# Nanobody mutations against a VRR-NUC domain-containing protein

The target was a VRR-NUC domain-containing protein from a marine sediment metagenome.

Target sequence: MSKCESEHCFLPKGHDGLHQAVARVYDIKLTEAEVKRSVEDYLQIAQNQGHLTFLRLNSGVAFMPSGKGKFYKIQLCPPGTADYLVIQRGNVEMFNITQPKISKSLPIAIVTFIELKKTKGKQSPEQVEFESMITSFNCRYVIVKSVSDLEEAL

Starting nanobody, numbered sequentially along the chain: QVQLQESGGGLVQAGGSLRLSCAASRSINFFSLMNWYRQPPGMQRELVATINRIDETGYADSVKGRFTISRDRARNTVYLQMNSLKPEDTGVYYCNARPENLIKGEKTDYWGQGTQVTVSS

Predicted complex (target, then binder):
């Protein structure tokens, strides 16, 4: 019986059973903090390369020092607001289907709101309302659980 | 993967109306164009109506004034209102969407399965 018979058996010498055969199979799960870090790294790199600009959005209230041990309240974004706002350059081809080829592009800004979620997270009612509102303004909304989701959306 | 599902086709008499719907499995704000095509019996598929990102619309001459493309971004649905239908409007109507990935630049159209429209004289 190697250590357990192979150098990489995780079981003690002389063990009996299926320890190495039942080596724990971990579900690959990223913490919300890990997802957030990887998303921000991606966005920062893309911004530095000139592909987009982004803003981190915070909902709720903040308490700011006002001196002498006191604080004042600042109202942040409303509940349901997404985690990031992303702006990209885009174009619209102006065209007439009956007279082929319109000669000009119209430059536009394309706005995407990003909501971070764990694998099985659900939107709150406020988040559903936010998505509906910004969608009516022709903005894009994406739920991101990994950088791969972000790459497909942007 | 994006799925497009057409509905609203059927049999109608000349002069009648139908409203086609195309429901997308993803927000339609991610598409640079959404289109309706049709394929008449024994003929090639032809573009009927188009709507771009800023809601500008275009129509084939044969349907101009009779058909209207529109969308509901909240429902991720594009519509084709077809009025004053003629027998020559008979065919399979397809929804088409052109996605846009702004960083990679890849654009592969998505197609629905089609819905039959038959206009009897």
């Amino acid at each position: 019986m190697s250590k357990c018979e192979s150098e990489h058996c995780f079981l003690p010498k002389g063990h009996d059973g299926l320890h190495q055969a039942v080596a724990r199979v971990y579900d690959i799960k990223l913490t919300e903090a890990e997802v957030k870090r990887s998303v921000e790294d991606y966005l920062q790199i893309a911004q530095n390369q000139g592909h987009l600009t982004f803003l981190r959005l915070n909902s709720g209230v903040a308490f700011m020092p006002s001196g002498k041990g006191k604080f004042y309240k600042i109202q942040l974004c409303p509940p349901g607001t997404a985690d990031y706002l992303v702006i990209q350059r885009g174009n619209v081809e102006m065209f007439n289907i009956t007279q082929p080829k319109i000669s000009k592009s119209l430059p536009i800004a394309i706005v995407t709101f990003i909501e971070l979620k764990k694998t099985k997270g659900k939107q709150s009612p406020e988040q559903v309302e936010f998505e509906s509102m910004i969608t009516s303004f022709n903005c894009r909304y994406v739920i991101v659980k990994s950088v791969s989701d972000l790459e497909e959306a942007l | 993967q994006v799925q497009l599902q057409e509905s609203g086709g059927g049999l109608v008499q000349a002069g009648g109306s139908l409203r086609l719907s195309c429901a997308a499995s993803r927000s339609i704000n991610f598409f640079s164009l959404m289109n309706w095509y049709r394929q008449p019996p024994g003929m090639q598929r032809e573009l009927v109506a188009t709507i771009n990102r800023i809601d500008e619309t275009g129509y084939a001459d044969s349907v101009k004034g009779r058909f209207t493309i529109s969308r509901d971004r909240a429902r991720n649905t594009v519509y084709l209102q077809m009025n004053s239908l003629k027998p020559e409007d008979t065919g399979v109507y397809y929804c088409n969407a052109r996605p846009e990935n702004l960083i990679k630049g890849e654009k592969t159209d998505y197609w629905g399965q089609g819905t039959q429209v038959t206009v009897s004289s």

All structures and binding effects were computed, not measured.

## 1. N29V and N101K

N29V in CDR1 with N101K in CDR3 was predicted to weaken binding. The asparagines had hydrogen-bonded to target backbone, N29 at T135 and C139, and N101 at E151 and E152. Valine, which cannot make such bonds, only rested against target N138, and lysine found no lasting partner. The starting nanobody remained the parent sequence.

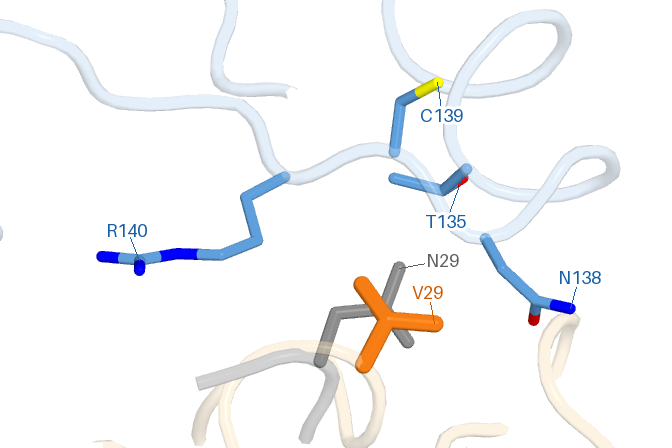
N29V near target T135, N138, C139 and R140, with the old side chain gray, the new one orange and target residues blue. In every panel, a dashed line is a polar contact in that particular model; some don't hold up in repeat predictions, and the text doesn't count them.

## 2. N29L and G58D

The calculation favored N29L combined with G58D in CDR2. Leucine gave up the asparagine's hydrogen bonds but lay against target T135 and N138. Where glycine had only grazed target I97, aspartate pressed against it and hydrogen-bonded to its backbone, plausibly anchoring CDR2 to that loop. Both mutations entered the parent sequence, their separate contributions unresolved.

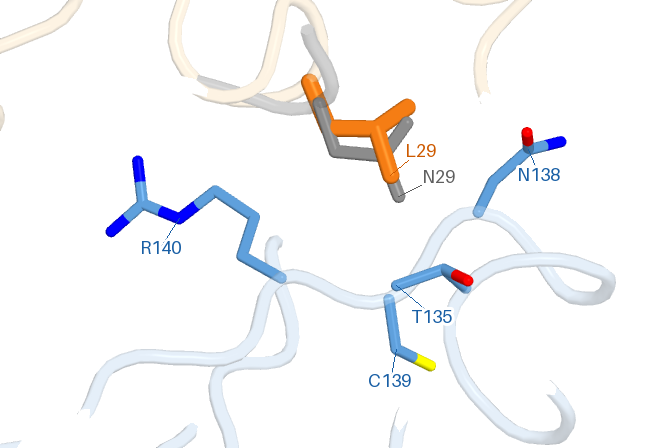
N29L beside target T135, N138, C139 and R140.

## 3. R26T and L29D

With R26T and L29D, both in CDR1, the design was predicted to bind much more weakly. R26 had brushed target E152 and A153, and L29 had contacted T135 and N138; neither replacement held on. Adding negative charge and removing positive charge may have been costly near the target's acidic final helix. The pair was dropped.

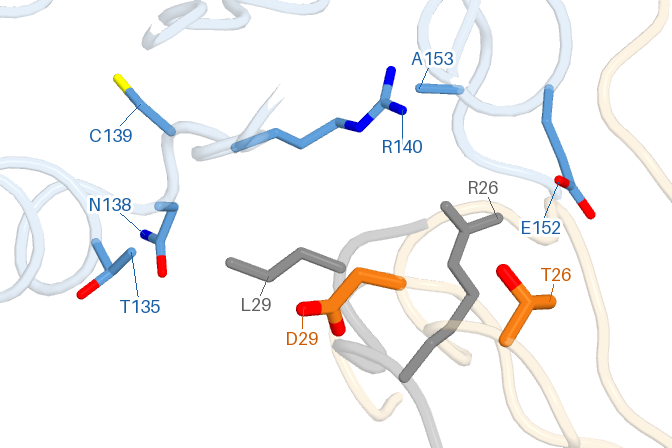
R26T and L29D with target T135, N138, E152 and A153.

## 4. D58T and Y59T

The predicted effect of D58T and Y59T in CDR2 was negative. T58 still touched target I97, but its hydrogen bond moved from that residue's backbone to F95's, and binder T50 lost contact with F95. Position 59 stayed peripheral. The shorter reach at 58 may have shifted the loop, and the parent sequence was kept.

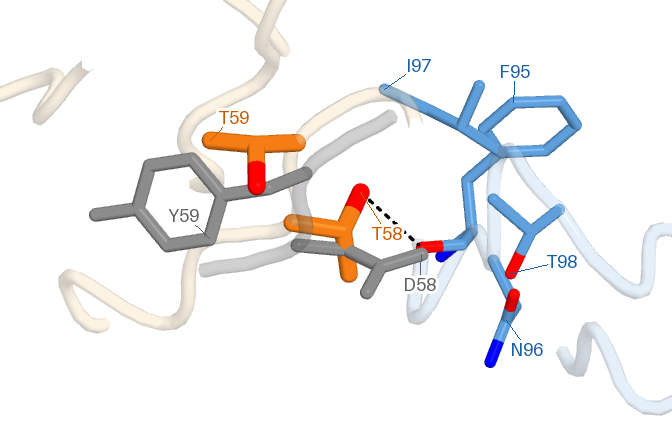
D58T and Y59T along target F95, N96, I97 and T98.

## 5. L102N and I103L

L102N and I103L in CDR3 left predicted binding essentially unchanged. L103 reproduced isoleucine's contacts with target Y42, H51 and L154, including the main-chain hydrogen bond to L154. N102 lost leucine's contacts with target Q88, I110 and L154 but bonded to the E152 backbone, perhaps in compensation. Neither mutation was retained.

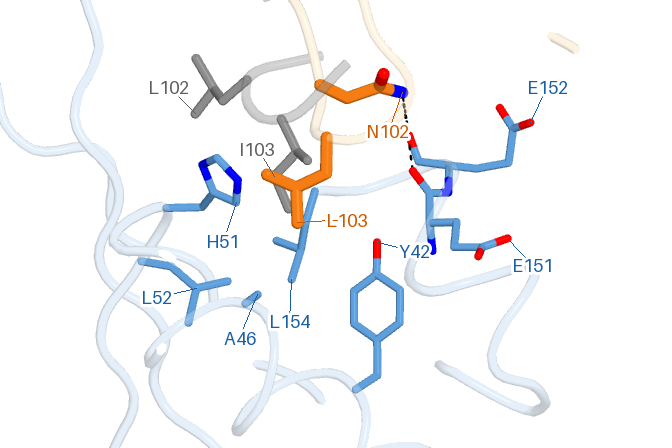
L102N and I103L near target Y42, H51, E152 and L154.

## 6. E56L and D58L

The CDR2 mutations E56L and D58L were strongly disfavored by the calculation. L56 met target M94 as glutamate had. L58 lay against target F95 and P100 but could not hydrogen-bond to the I97 backbone, and binder L47 and T50 also lost I97. Extra hydrophobic surface apparently did not replace the polar anchor, and the design was set aside.

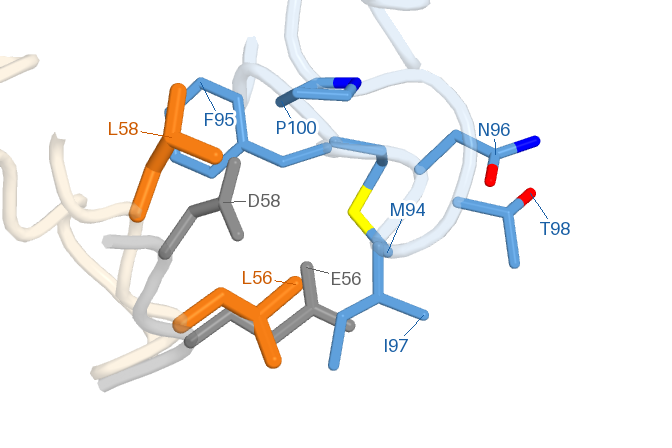
E56L and D58L around target M94, F95, I97 and P100.

## 7. F30P and R53F

Pairing F30P in CDR1 with R53F in CDR2 was predicted to weaken binding severely. F30 had contacted target R140 and A153, and R53 had stretched across V92, I108 and I110. The variant could not be placed reliably, so its contacts offered no explanation. Proline may have distorted CDR1, but neither mutation could be singled out, and neither was kept.

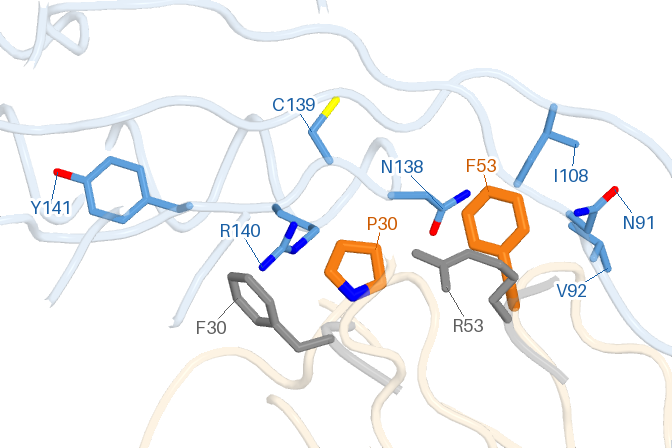
F30P and R53F with target V92, I108, R140 and Y141.

## 8. D58Q and N101Y

D58Q in CDR2 and N101Y in CDR3 had a large negative predicted effect. No dependable binding arrangement emerged. The longer glutamine might have missed D58's bond to the target I97 backbone, or tyrosine might have been too bulky where N101 skimmed target E151, E152 and L154. The parent sequence stood.

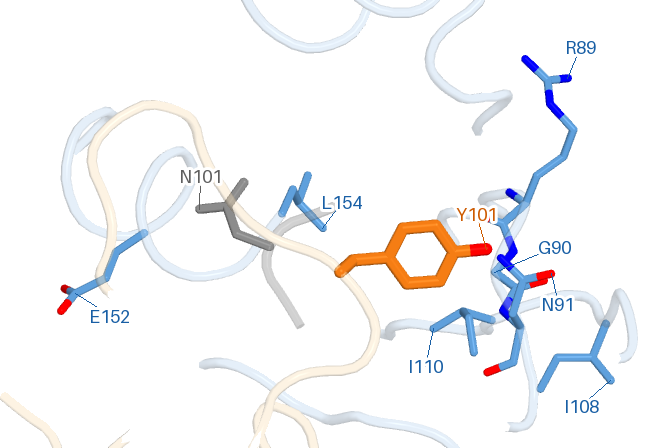
N101Y laid onto the parent's pose, near target I108, I110, E152 and L154.

## 9. F30L and L102I

The design carrying F30L in CDR1 and L102I in CDR3 was predicted to bind more weakly. The smaller L30 kept target R140 but lost A153. I102 kept target Q88 but lost I110 and the main-chain bond to L154. Both replacements were hydrophobic, so shape probably mattered, and both were discarded.

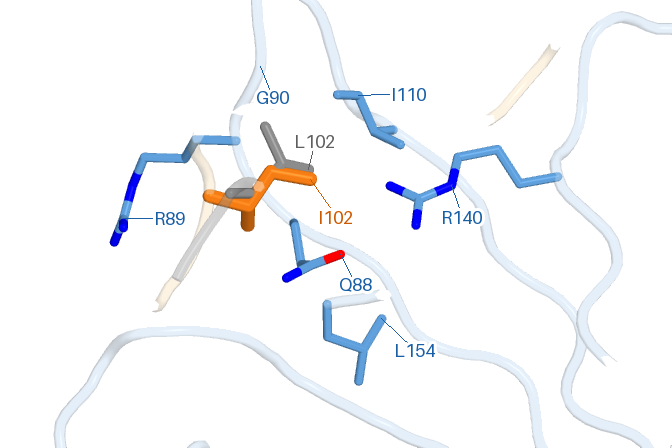
L102I among target Q88, I110, R140 and L154.

## 10. L29I and L102K

The calculation disfavored L29I in CDR1 together with L102K in CDR3. Isoleucine, which branches nearer the backbone, only grazed the area around target T135 where leucine had settled. K102 touched target L154 but lost the main-chain bond, along with Q88 and I110. Binder R53 lost I110 too, suggesting a loosened hydrophobic patch. The parent sequence was unchanged.

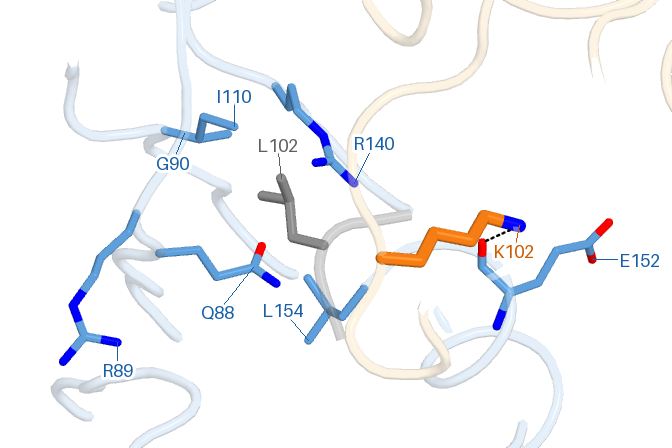
L102K near target Q88, I110, E152 and L154.

## 11. R53T and D58N

R53T and D58N in CDR2 were predicted to weaken binding. N58 preserved the hydrogen bond to the target I97 backbone and added contact with F95 and N96. Threonine scarcely reached target V92 and I108 and lost I110, all of which arginine had covered. That made position 53 the likelier cause, though the lost charge at 58 could have contributed. Neither mutation was adopted.

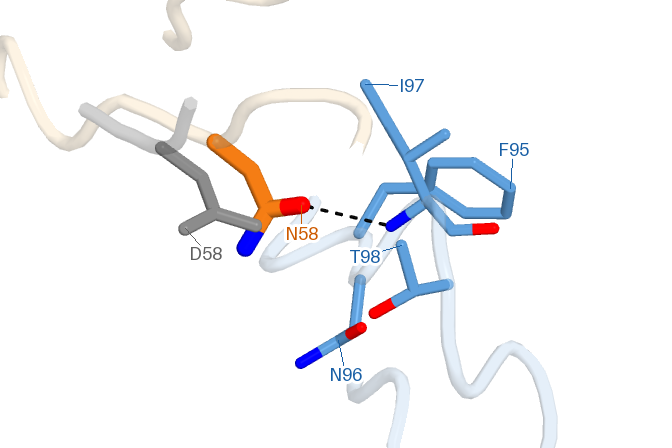
D58N beside target F95, N96, I97 and T98.

## 12. L29Q and F30Y

For L29Q and F30Y in CDR1, the predicted effect was negative. Glutamine left target T135 and N138 for R140 and hydrogen-bonded to the Y141 backbone, while Y30 kept A153 but lost R140. The new bond evidently did not offset the rearrangement, and the pair was not carried forward.

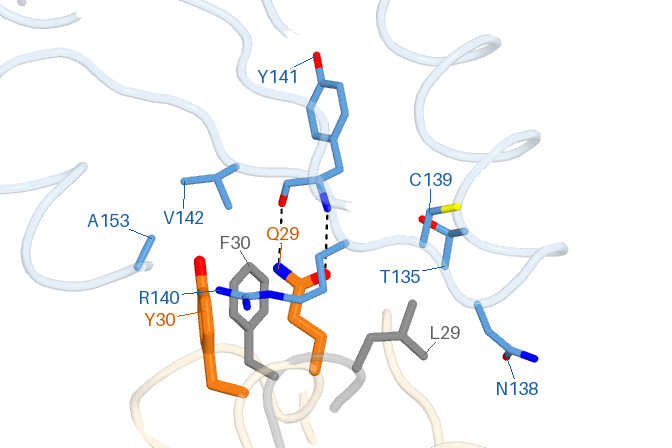
L29Q and F30Y near target T135, N138, R140, Y141 and A153.

## 13. I28R and R53Y

With I28R in CDR1 and R53Y in CDR2, the design was predicted to bind more tightly. I28 had made no stable contact. R28 formed salt bridges with target D149 and E152, lay against V142 and A153, and hydrogen-bonded to the I143 backbone, while its own backbone bonded to R140.

Y53 kept target I108 and I110, traded V92 for R140, and bonded to the N138 backbone. Binder L29 moved from target T135 and N138 to E152. The pair plausibly helped by placing positive charge at the acidic helix and removing it from near target R140, though neither mutation was tested alone. This became the parent sequence.

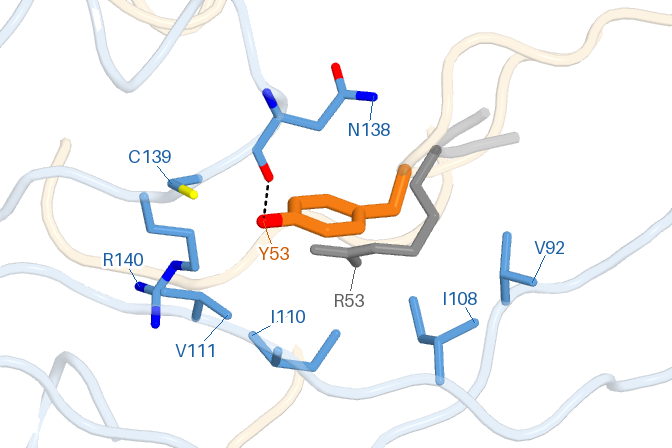
R53Y against target V92, I108, I110, N138 and R140.

## 14. L33E and N101K

L33E in CDR1 with N101K in CDR3 was heavily disfavored by the calculation, and no trustworthy complex was obtained. L33 had no persistent target contact in this parent, whereas N101 hydrogen-bonded to the target E151 backbone. As in design 1, lysine may have suited that spot poorly despite the nearby acids, although glutamate at 33 could also have disturbed the nanobody. Both were dropped.

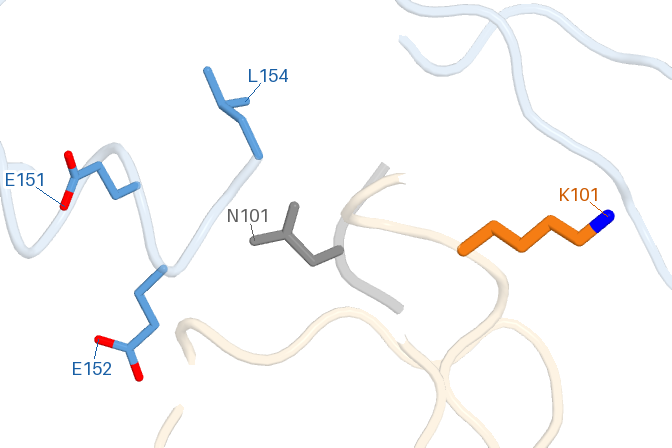
N101K laid onto the parent's pose, beside target E151, E152 and L154.

## 15. R26N and K107H

The predicted effect of R26N in CDR1 and K107H in CDR3 was about neutral. N26 hydrogen-bonded to target E152, which arginine had only brushed. H107 lost lysine's salt bridge with target E93, and binder R28 lost its bond to the I143 backbone. Gains and losses may have canceled, and the parent sequence was retained.

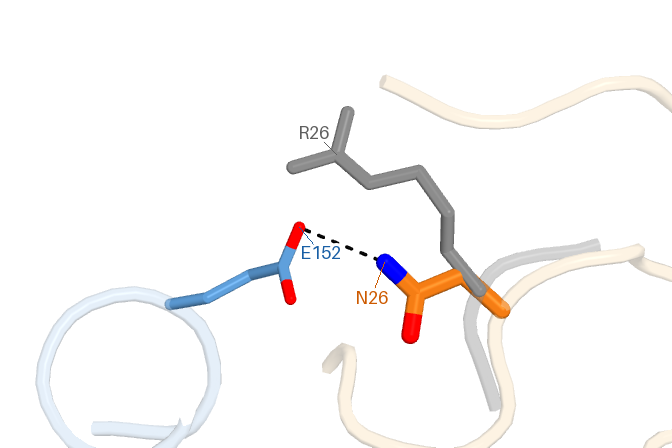
R26N next to target E152.

## What the predictions favor

Design 13 was the best overall, carrying I28R, N29L, R53Y and G58D. It was predicted to bind much more tightly than the starting nanobody, with moderate confidence in the modelled interface.

Final sequence: QVQLQESGGGLVQAGGSLRLSCAASRSRLFFSLMNWYRQPPGMQRELVATINYIDETDYADSVKGRFTISRDRARNTVYLQMNSLKPEDTGVYYCNARPENLIKGEKTDYWGQGTQVTVSS

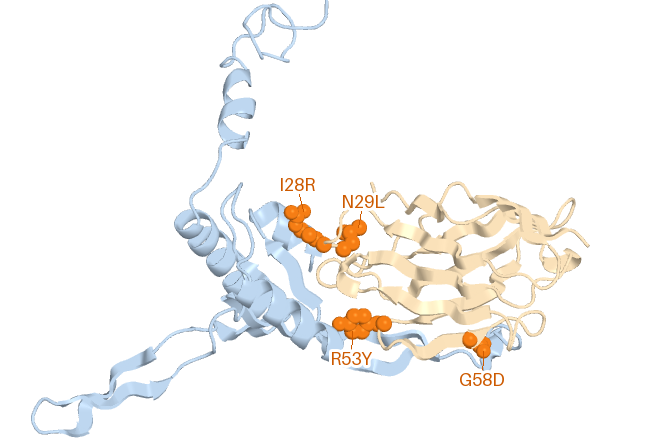
The final complex, with the target pale blue, the binder pale orange and side chains that differ from the start as orange spheres.

Because mutations came in pairs, preferences at single positions remain inferences. In CDR1, the predictions favored arginine at 28, facing target D149 and E152, followed by leucine at 29 and phenylalanine at 30. In CDR2, they favored tyrosine at 53, spanning target I108, I110 and R140, and a short hydrogen-bonding side chain at 58, preferably aspartate, for the I97 backbone. In CDR3, they favored asparagine at 101 and a branched hydrophobic residue at 103 against target Y42, H51 and L154. Leucine at 102 contacted target Q88 and I110, although asparagine was tolerated there alongside I103L.

The most disfavored designs, and so the ones to avoid, put acids at binder positions 29 or 33, proline at 30, leucine or glutamine at 58, or lysine or tyrosine at 101. Overall, the predictions favored positive charge that reached the acidic helix, well-fitted hydrophobic contacts around target I110, and hydrogen bonds to the target's exposed backbone.